Researcher: What surface does this antibody Fv cover on its target, a ferredoxin from Bacillota? Residues are numbered sequentially along each chain, with HC for heavy and LC for light.

Target: MKMSIGEKKILFVFGCPNREATVDRLYQVADLIPDPAGRKAVEVLADKLDSEGVEKWYRCFFYNMKLEMEAYYRHKAILNRIVGGSMEVDNDEIDED

Starting Fv: VH: QVQLVQSGAEVKKPGASVKVSCKASGYTFTNDLMHWVRQAPGQGLEWMGRIVVSIGKTKYAPRLQDRVTMTRDTSTSTVYMELSSLRSEDTAVYYCARLNLFSPMNYWGQGTTVTVSS VL: DVVMTQSPLSLPVTLGQPASISCKSSQSLEDTNGNTFLHWFQQRPGQSPRRLIYKASDRDSGVPDRFSGSGSGTDFTLKISRVEAEDVGVYYCMQSQVYPLTFGQGTRLEIK

Here is the predicted structure of the unmutated complex.
């Protein structure tokens, strides 16, 4: 299963190593999102994680994704500090697969 | 104002089924979780399961999995819990509850007393 | 199943005095983001339960600040800094880390 940077951002903030708890959290979070497109994106992620076979790899994936996202936000903060005086660098499209 | 209003008390014989309703009002239909919790007389709380209201996905306590069914009707904002093959030890007050970890959302129904006696 | 063990099971307290309720889980309830899947509920006589505390220490809306939750890992505490008459009832801890969700046995708080 492939996850986008946007999906990893959501999991970084709201997810946990327990797959079933993460699924429930994502449905609860979706309930609080007023924008229909944003709400649907979170619901789709919850459905992906609730699918067959995800239990086998989810916990290990979560820990690795957490390390990846910590590096991502650290890197983004450095770039924003370097270029923030004139233009913000958009690095949401960087894929660290 | 958010309210969870449950159906009235039930008296059943062993082997029968009971279906308890929980009607939500005062908020827009959501994807949140509705939990069912029961409490036998003089006893503590037992989690029975939960349903994701918008899509109907369920998770049940393993002890009850063979006998419990949770459903919802989105058009009436109502969730249902059905317990089959009733035994005297199923005598309890049954609660629905909406709880959210990311907001101070904490709503409980008034409870429904189910009595199983011969 | 995760076993939740409360102590004491009965807690007589003098009005205005502090109260402390312990809850111990059979496994860690923490995640790597610092969230703790431990919650506290109050059930007053003849009433439905209500949540007081979620994620070990976050108070629900309308819960007085005399209630506080603390702890981590497997050991958790609910404290009432000054017990009032309306605090009479049964207090339950619950974990949401692992299905099935499980409650402690309950602690009955009574005024001496």
């Amino acid at each position: 299963m492939k996850m986008s940077i946007g999906e990893k951002k959501i999991l970084f903030v709201f997810g946990c190593p327990n797959r079933e708890a993460t699924v429930d959290r994502l449905y609860q979070v979706a309930d609080l999102i007023p924008d229909p497109a944003g709400r649907k994106a979170v619901e789709v992620l919850a459905d992906k994680l609730d699918s067959e076979g995800v239990e086998k790899w989810y916990r290990c994936f979560f820990y690795n994704m957490k390390l990846e996202m910590e590096a991502y936000y650290r890197h983004k903060a450095i770039l924003n500090r370097i270029v923030g005086g004139s233009m913000e660098v958009d690095n949401d499209e960087i894929d660290e697969d | 104002q958010v309210q969870l209003v449950q159906s009235g008390a039930e008296v059943k014989k062993p082997g029968a089924s009971v279906k308890v309703s929980c009607k939500a009002s005062g908020y827009t239909f959501t994807n949140d979780l509705m939990h069912w919790v029961r409490q036998a007389p003089g006893q503590g709380l037992e989690w029975m399961g939960r349903i994701v209201v918008s899509i109907g996905k369920t998770k049940y306590a393993p002890r009850l999995q063979d006998r419990v069914t949770m459903t919802r009707d989105t058009s009436t904002s109502t969730v249902y819990m059905e317990l089959s093959s009733l035994r005297s030890e199923d005598t309890a007050v049954y609660y629905c509850a909406r709880l959210n970890l990311f907001s101070p959302m904490n709503y409980w129904g008034q409870g429904t007393t189910v009595t199983v006696s011969s | 199943d995760v076993v939740m063990t409360q102590s004491p099971l009965s807690l007589p307290v003098t009005l205005g005095q502090p109260a402390s309720i312990s809850c111990k889980s059979s496994q860690s309830l923490e995640d790597t983001n610092g969230n703790t899947f431990l919650h506290w509920f109050q059930q007053r006589p003849g009433q439905s339960p209500r949540r007081l505390i979620y994620k070990a220490s976050d108070r629900d809306s309308g819960v007085p600040d005399r209630f506080s939750g603390s702890g981590s890992g497997t050991d958790f505490t609910l404290k009432i800094s000054r017990v009032e008459a309306e605090d009479v009832g049964v207090y339950y801890c619950m974990q949401s880390q692992v299905y099935p969700l499980t409650f402690g046995q309950g602690t009955r708080l009574e005024i001496k």

Modeller: It covers a mostly helical surface and an adjoining loop, where charged side chains surround a few hydrophobic ones. Every structure and binding effect we discuss is a computed prediction, with no measurement behind it.

Researcher: Each step is compared with the best design so far, the parent sequence. What does HC F102I do in CDR-H3?

Modeller: It ranks about the same. Phenylalanine lies against target Phe14, Arg25 and Val29, whereas isoleucine meets Gln28, Val29 and Leu32. HC Asn31 also loses its backbone hydrogen bond to target Asp31.

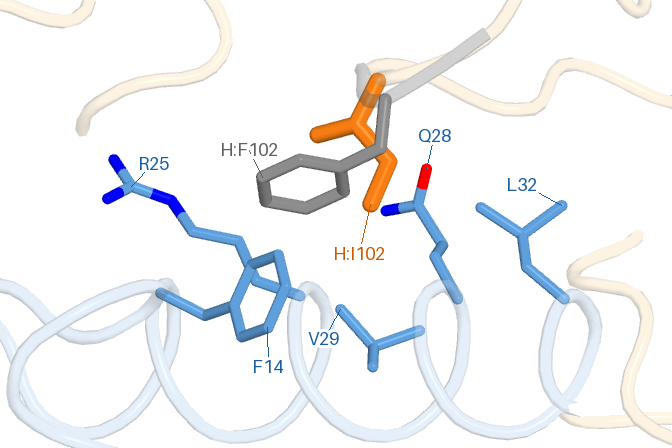
HC F102I, with the old side chain gray, the new one orange, and target Phe14, Arg25, Gln28, Val29 and Leu32 blue. These views use one predicted model apiece and draw its polar contacts as dashes; the discussion ignores those that don't recur across predictions.

Researcher: And LC T32D, in CDR-L1?

Modeller: Predicted affinity falls. Threonine rests against target Lys66 and hydrogen-bonds to it through the backbone. Aspartate might seem a natural partner for lysine, but the variant cannot be placed reliably, so the cause is unclear.

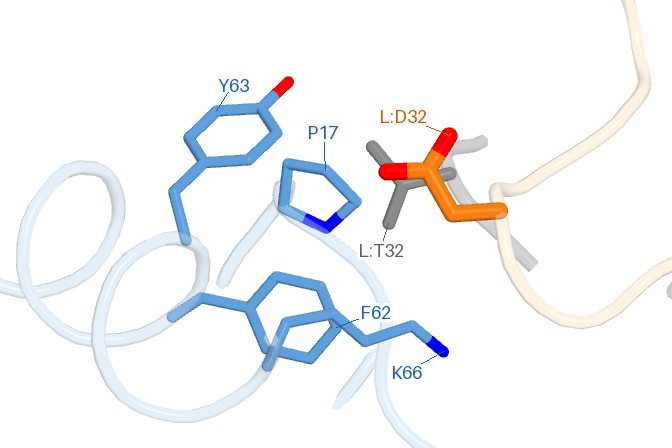
LC T32D beside target Pro17, Phe62, Tyr63 and Lys66.

Researcher: What about HC T30L, in CDR-H1?

Modeller: It ranks worse. Threonine hydrogen-bonds to target Asp31, which a leucine side chain cannot do. That may be the cost, though the new pose is uncertain.

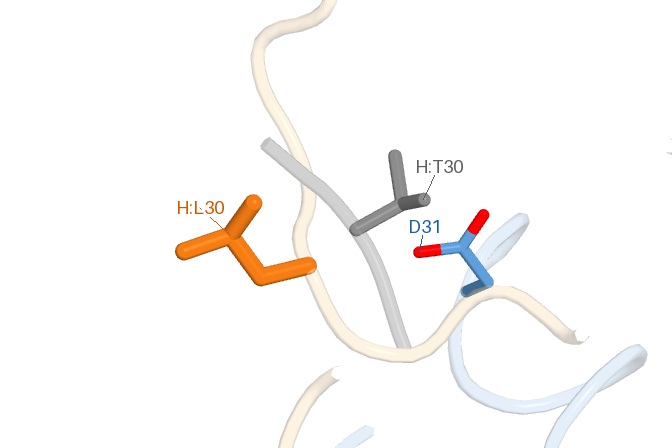
HC T30L near target Asp31.

Researcher: How does HC R98N fare in CDR-H3?

Modeller: It is computed to be unfavorable. Arginine forms a salt bridge with target Asp31. No dependable pose emerges for asparagine, which is neutral and probably too short to substitute.

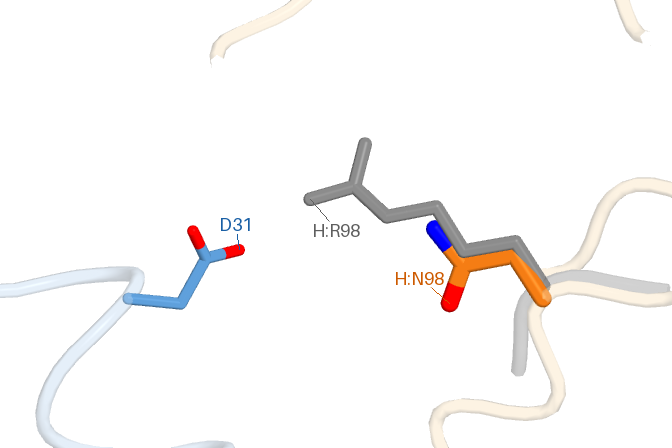
HC R98N laid onto the parent's pose, with target Asp31.

Researcher: And HC D32K, in CDR-H1?

Modeller: The ranking hardly moves. Lysine replaces a like-charge approach to target Asp31 with a salt bridge, and LC Thr32 gains a hydrogen bond to target Lys66. However, HC Thr30 and Asn31 lose their hydrogen bonds to target Asp31, and HC Phe102 leaves target Phe14. The gains and losses may cancel.

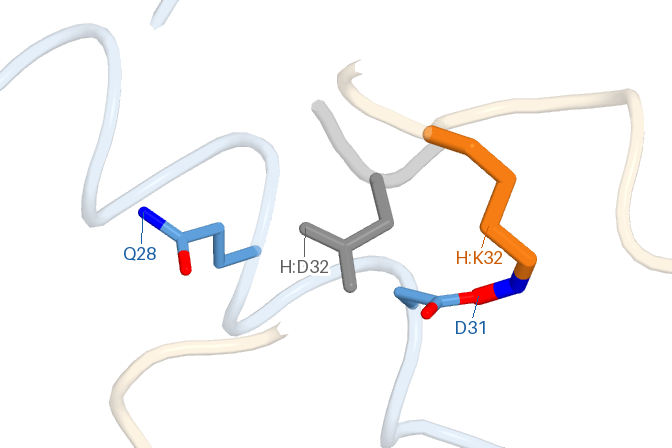
HC D32K with target Gln28 and Asp31.

Researcher: What happens with HC R50T, in CDR-H2?

Modeller: Predicted affinity drops. Arginine pairs with target Asp24, a salt bridge that short, neutral threonine cannot supply. This is a plausible cause, although the variant has no trustworthy pose.

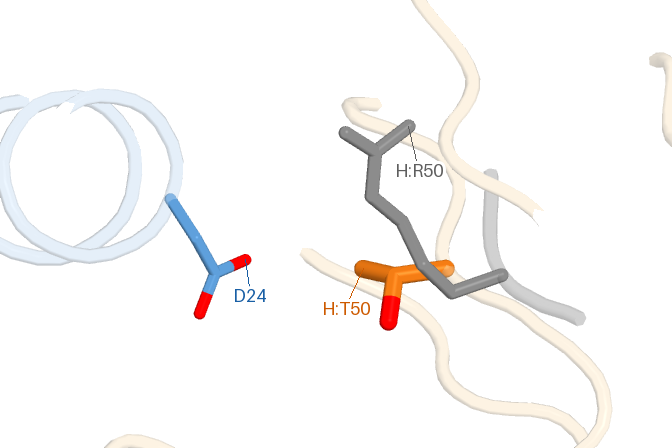
HC R50T near target Asp24.

Researcher: And LC Y99P, in CDR-L3?

Modeller: It ranks better and becomes the parent sequence. Tyrosine contacts target Glu20 and hydrogen-bonds to Asp24, while proline sits against Glu20 and Ala21. The heavy chain adjusts too: HC Asn31 bonds to target Arg39 instead of Asp31 and Glu43, HC Ser54 bonds to target Glu43, HC Leu33 meets target Tyr27, and HC Thr30 loses its bond to target Asp31. The compact ring may let the Fv settle differently.

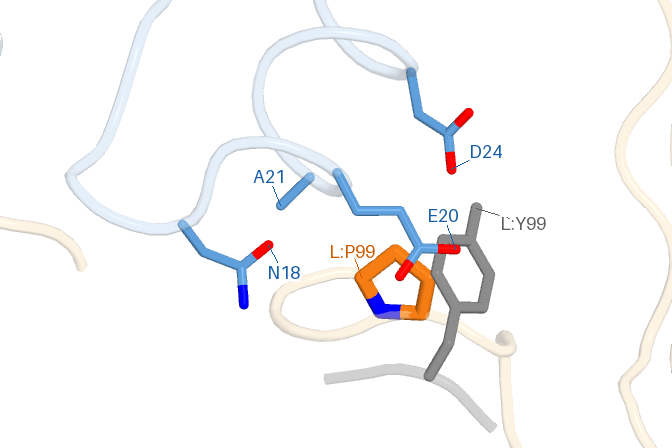
LC Y99P with target Asn18, Glu20, Ala21 and Asp24.

Researcher: What does HC N31Q do in CDR-H1?

Modeller: It is computed to be roughly neutral. Glutamine keeps asparagine's contact with target Arg39 but not its hydrogen bond, suggesting that bond contributes little.

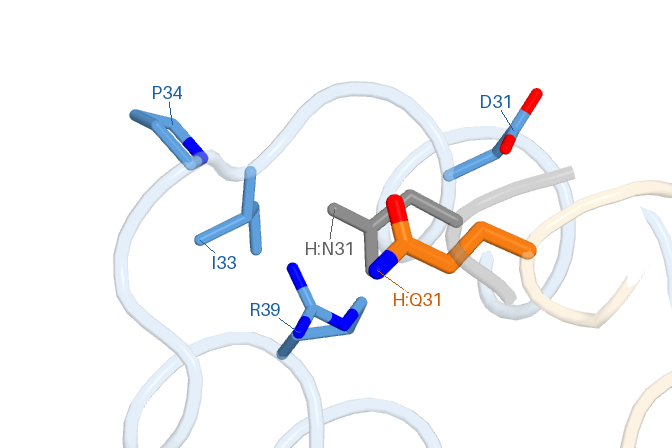
HC N31Q with target Asp31, Ile33, Pro34 and Arg39.

Researcher: And HC F102W?

Modeller: Predicted affinity holds steady. The larger ring still lies against target Phe14, Arg25 and Val29 but gives up Gln28, so the extra bulk finds no new partner.

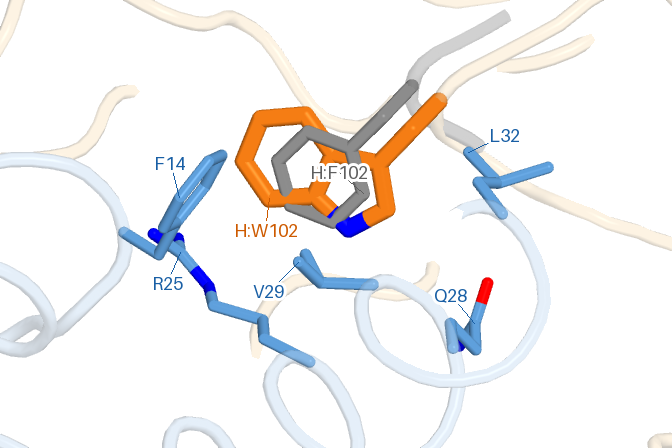
HC F102W among target Phe14, Arg25, Gln28, Val29 and Leu32.

Researcher: How about HC L99Y, in CDR-H3?

Modeller: This mutation ranks worse. Leucine only grazes target Gln28, and the variant's placement is uncertain. The contacts offer no explanation, though tyrosine might disturb the loop's shape.

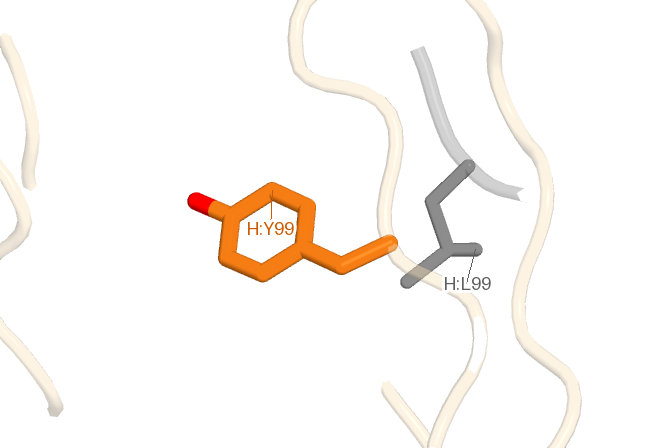
HC L99Y, with no target residue near enough to draw.

Researcher: And LC F37D, in CDR-L1?

Modeller: It ranks level with the parent sequence. Ring packing against target Arg25 becomes a salt bridge. Perhaps offsetting that, HC Asn31, HC Ser54 and LC Gln97 lose hydrogen bonds to target Arg39, Glu43 and Arg25, respectively.

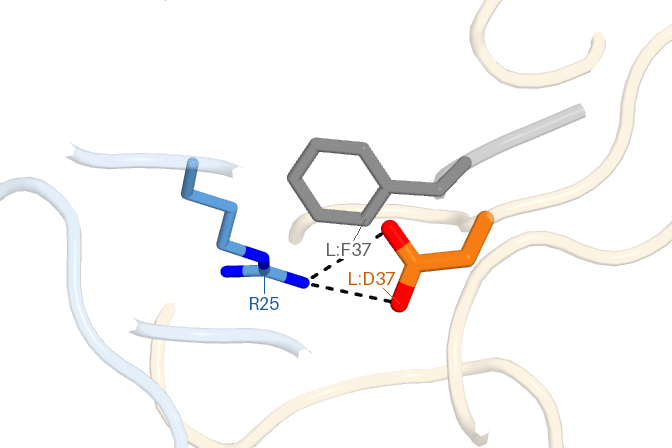
LC F37D beside target Arg25.

Researcher: What comes of HC R50K?

Modeller: Predicted affinity falls. Lysine keeps the salt bridge with target Asp24, so the contacts alone do not explain it. Since threonine also ranks worse, the position seems to need arginine's reach or its broad guanidinium group as well as its charge.

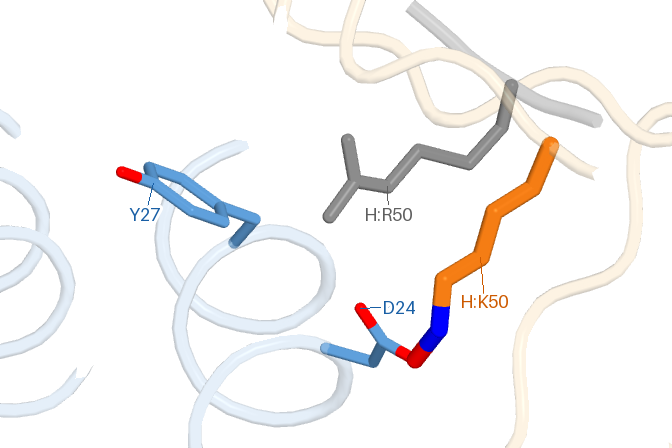
HC R50K with target Asp24 and Tyr27.

Researcher: And LC D31Y, in CDR-L1?

Modeller: There is no clear change in rank. A salt bridge with target Arg25 gives way to packing against the target's loop at Cys16 and Pro17. That may balance other losses too: LC Thr32 leaves target Pro17, and HC Asn31 and Ser54 lose their bonds to target Arg39 and Glu43.

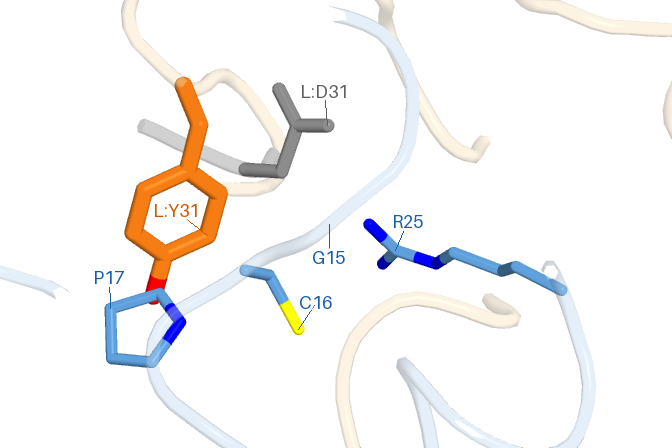
LC D31Y with target Gly15, Cys16, Pro17 and Arg25.

Researcher: What does HC F102I do on the current parent sequence?

Modeller: Predicted affinity rises, and the mutation is carried forward. Isoleucine gives up target Phe14 and Arg25, keeps Gln28 and Val29, and adds Leu32, plausibly suiting this aliphatic patch. These are the same partners it has in its earlier, neutral step, so the benefit appears to depend on LC Y99P. Perhaps it matters that HC Asn31 no longer has a backbone bond to lose.

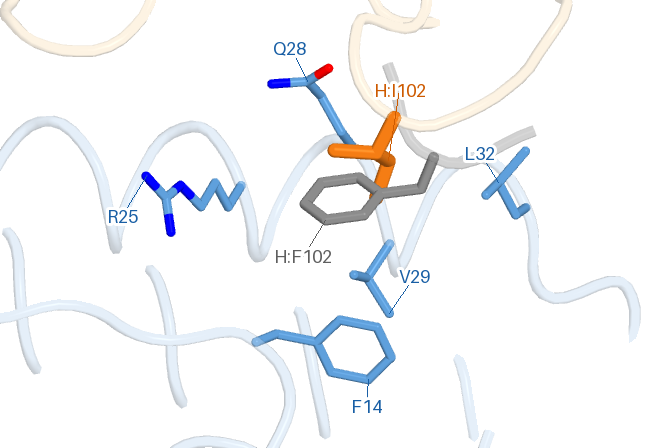
HC F102I among target Phe14, Arg25, Gln28, Val29 and Leu32.

Researcher: What about HC N100D, in CDR-H3?

Modeller: It ranks far worse. Asparagine hydrogen-bonds to the backbone of target Gln28 and touches Leu32. The variant has no reliable pose, but aspartate lacks the amide donor and probably brings negative charge near target Asp31.

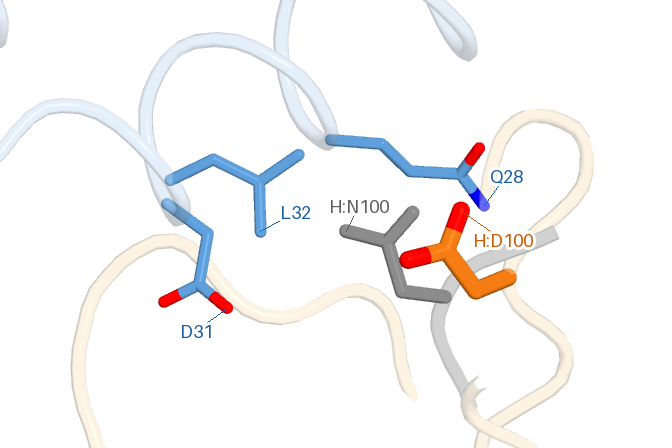
HC N100D with target Gln28, Asp31 and Leu32.

Researcher: And HC I102L?

Modeller: The two rank about equally. Leucine merely brushes target Arg25, Gln28, Val29 and Leu32, so isoleucine's closer packing against the last three seems dispensable. The parent sequence keeps isoleucine.

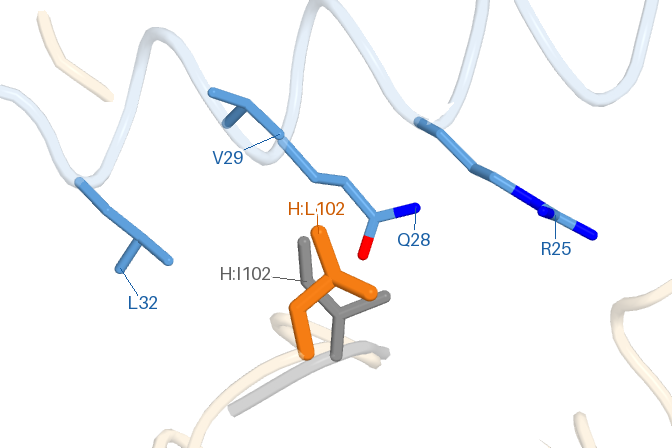
HC I102L with target Arg25, Gln28, Val29 and Leu32.

Researcher: How does HC D32G fare?

Modeller: It is computed to be favorable and joins the parent sequence. Aspartate makes a backbone hydrogen bond to target Asp31 but puts like charges together, while glycine only skims target Tyr27 and Asp31. HC Leu33 gains contact with target Asp24, HC Met105 with target Asp31, and HC Lys57 bonds to the backbone of target Asp50. HC Ser54 and Ile55 lose target Glu43 and Tyr27. Relieving repulsion probably helps, but lysine brings no gain on an earlier parent, so small size may matter too.

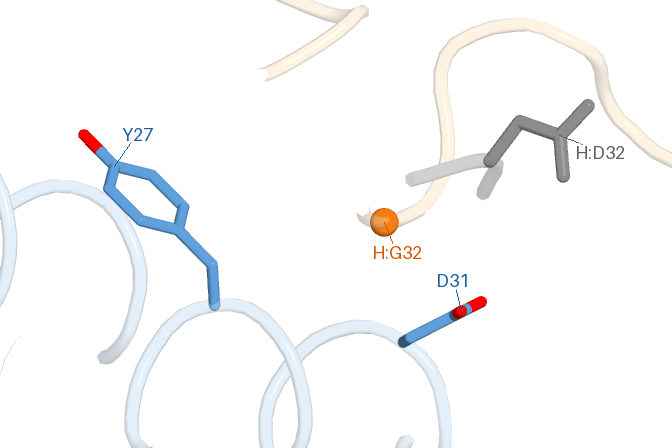
HC D32G near target Tyr27 and Asp31.

Researcher: And LC S96D, in CDR-L3?

Modeller: It ranks better and is kept. Serine lightly touches target Ala21, and aspartate adds only a glancing contact with Gln28, too little to explain the gain.

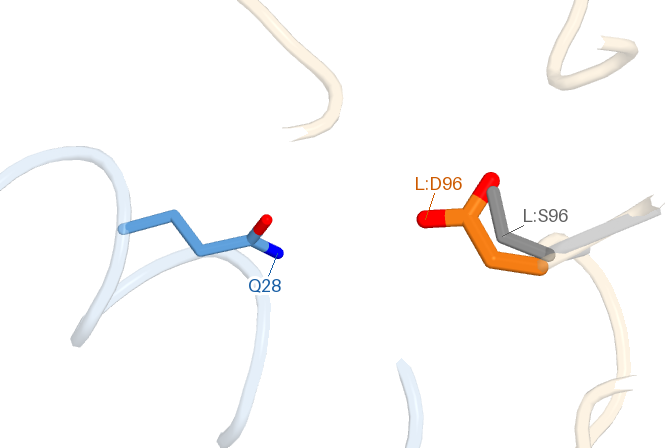
LC S96D near target Gln28.

Researcher: Which design ranks best overall?

Modeller: The one with HC D32G + HC F102I + LC S96D + LC Y99P. It ranks far better than the start, and its interface is predicted with confidence.

Its sequence: VH: QVQLVQSGAEVKKPGASVKVSCKASGYTFTNGLMHWVRQAPGQGLEWMGRIVVSIGKTKYAPRLQDRVTMTRDTSTSTVYMELSSLRSEDTAVYYCARLNLISPMNYWGQGTTVTVSS VL: DVVMTQSPLSLPVTLGQPASISCKSSQSLEDTNGNTFLHWFQQRPGQSPRRLIYKASDRDSGVPDRFSGSGSGTDFTLKISRVEAEDVGVYYCMQDQVPPLTFGQGTRLEIK

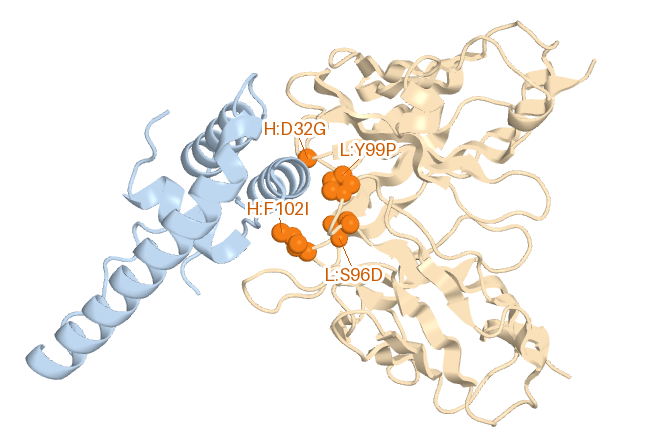
The whole final complex, with the target pale blue, the binder pale orange and side chains that differ from the start as orange spheres.

Researcher: What does this target want from a binder?

Modeller: The predictions favor positive side chains facing its aspartates: HC Arg50 at target Asp24, HC Arg98 at target Asp31 and, though never varied, HC Lys57 at target Asp47 and Asp50. They favor an amide at HC 100 for the backbone of target Gln28, and an aliphatic residue at HC 102 by target Val29 and Leu32. Glycine suits HC 32, proline LC 99, aspartate LC 96, and threonine both HC 30 and LC 32. LC 31 and 37, facing target Arg25, each tolerate a very different side chain.

They disfavor replacing either heavy-chain arginine, even with lysine at HC 50, putting tyrosine at HC 99, and introducing aspartate at LC 32 or, above all, HC 100.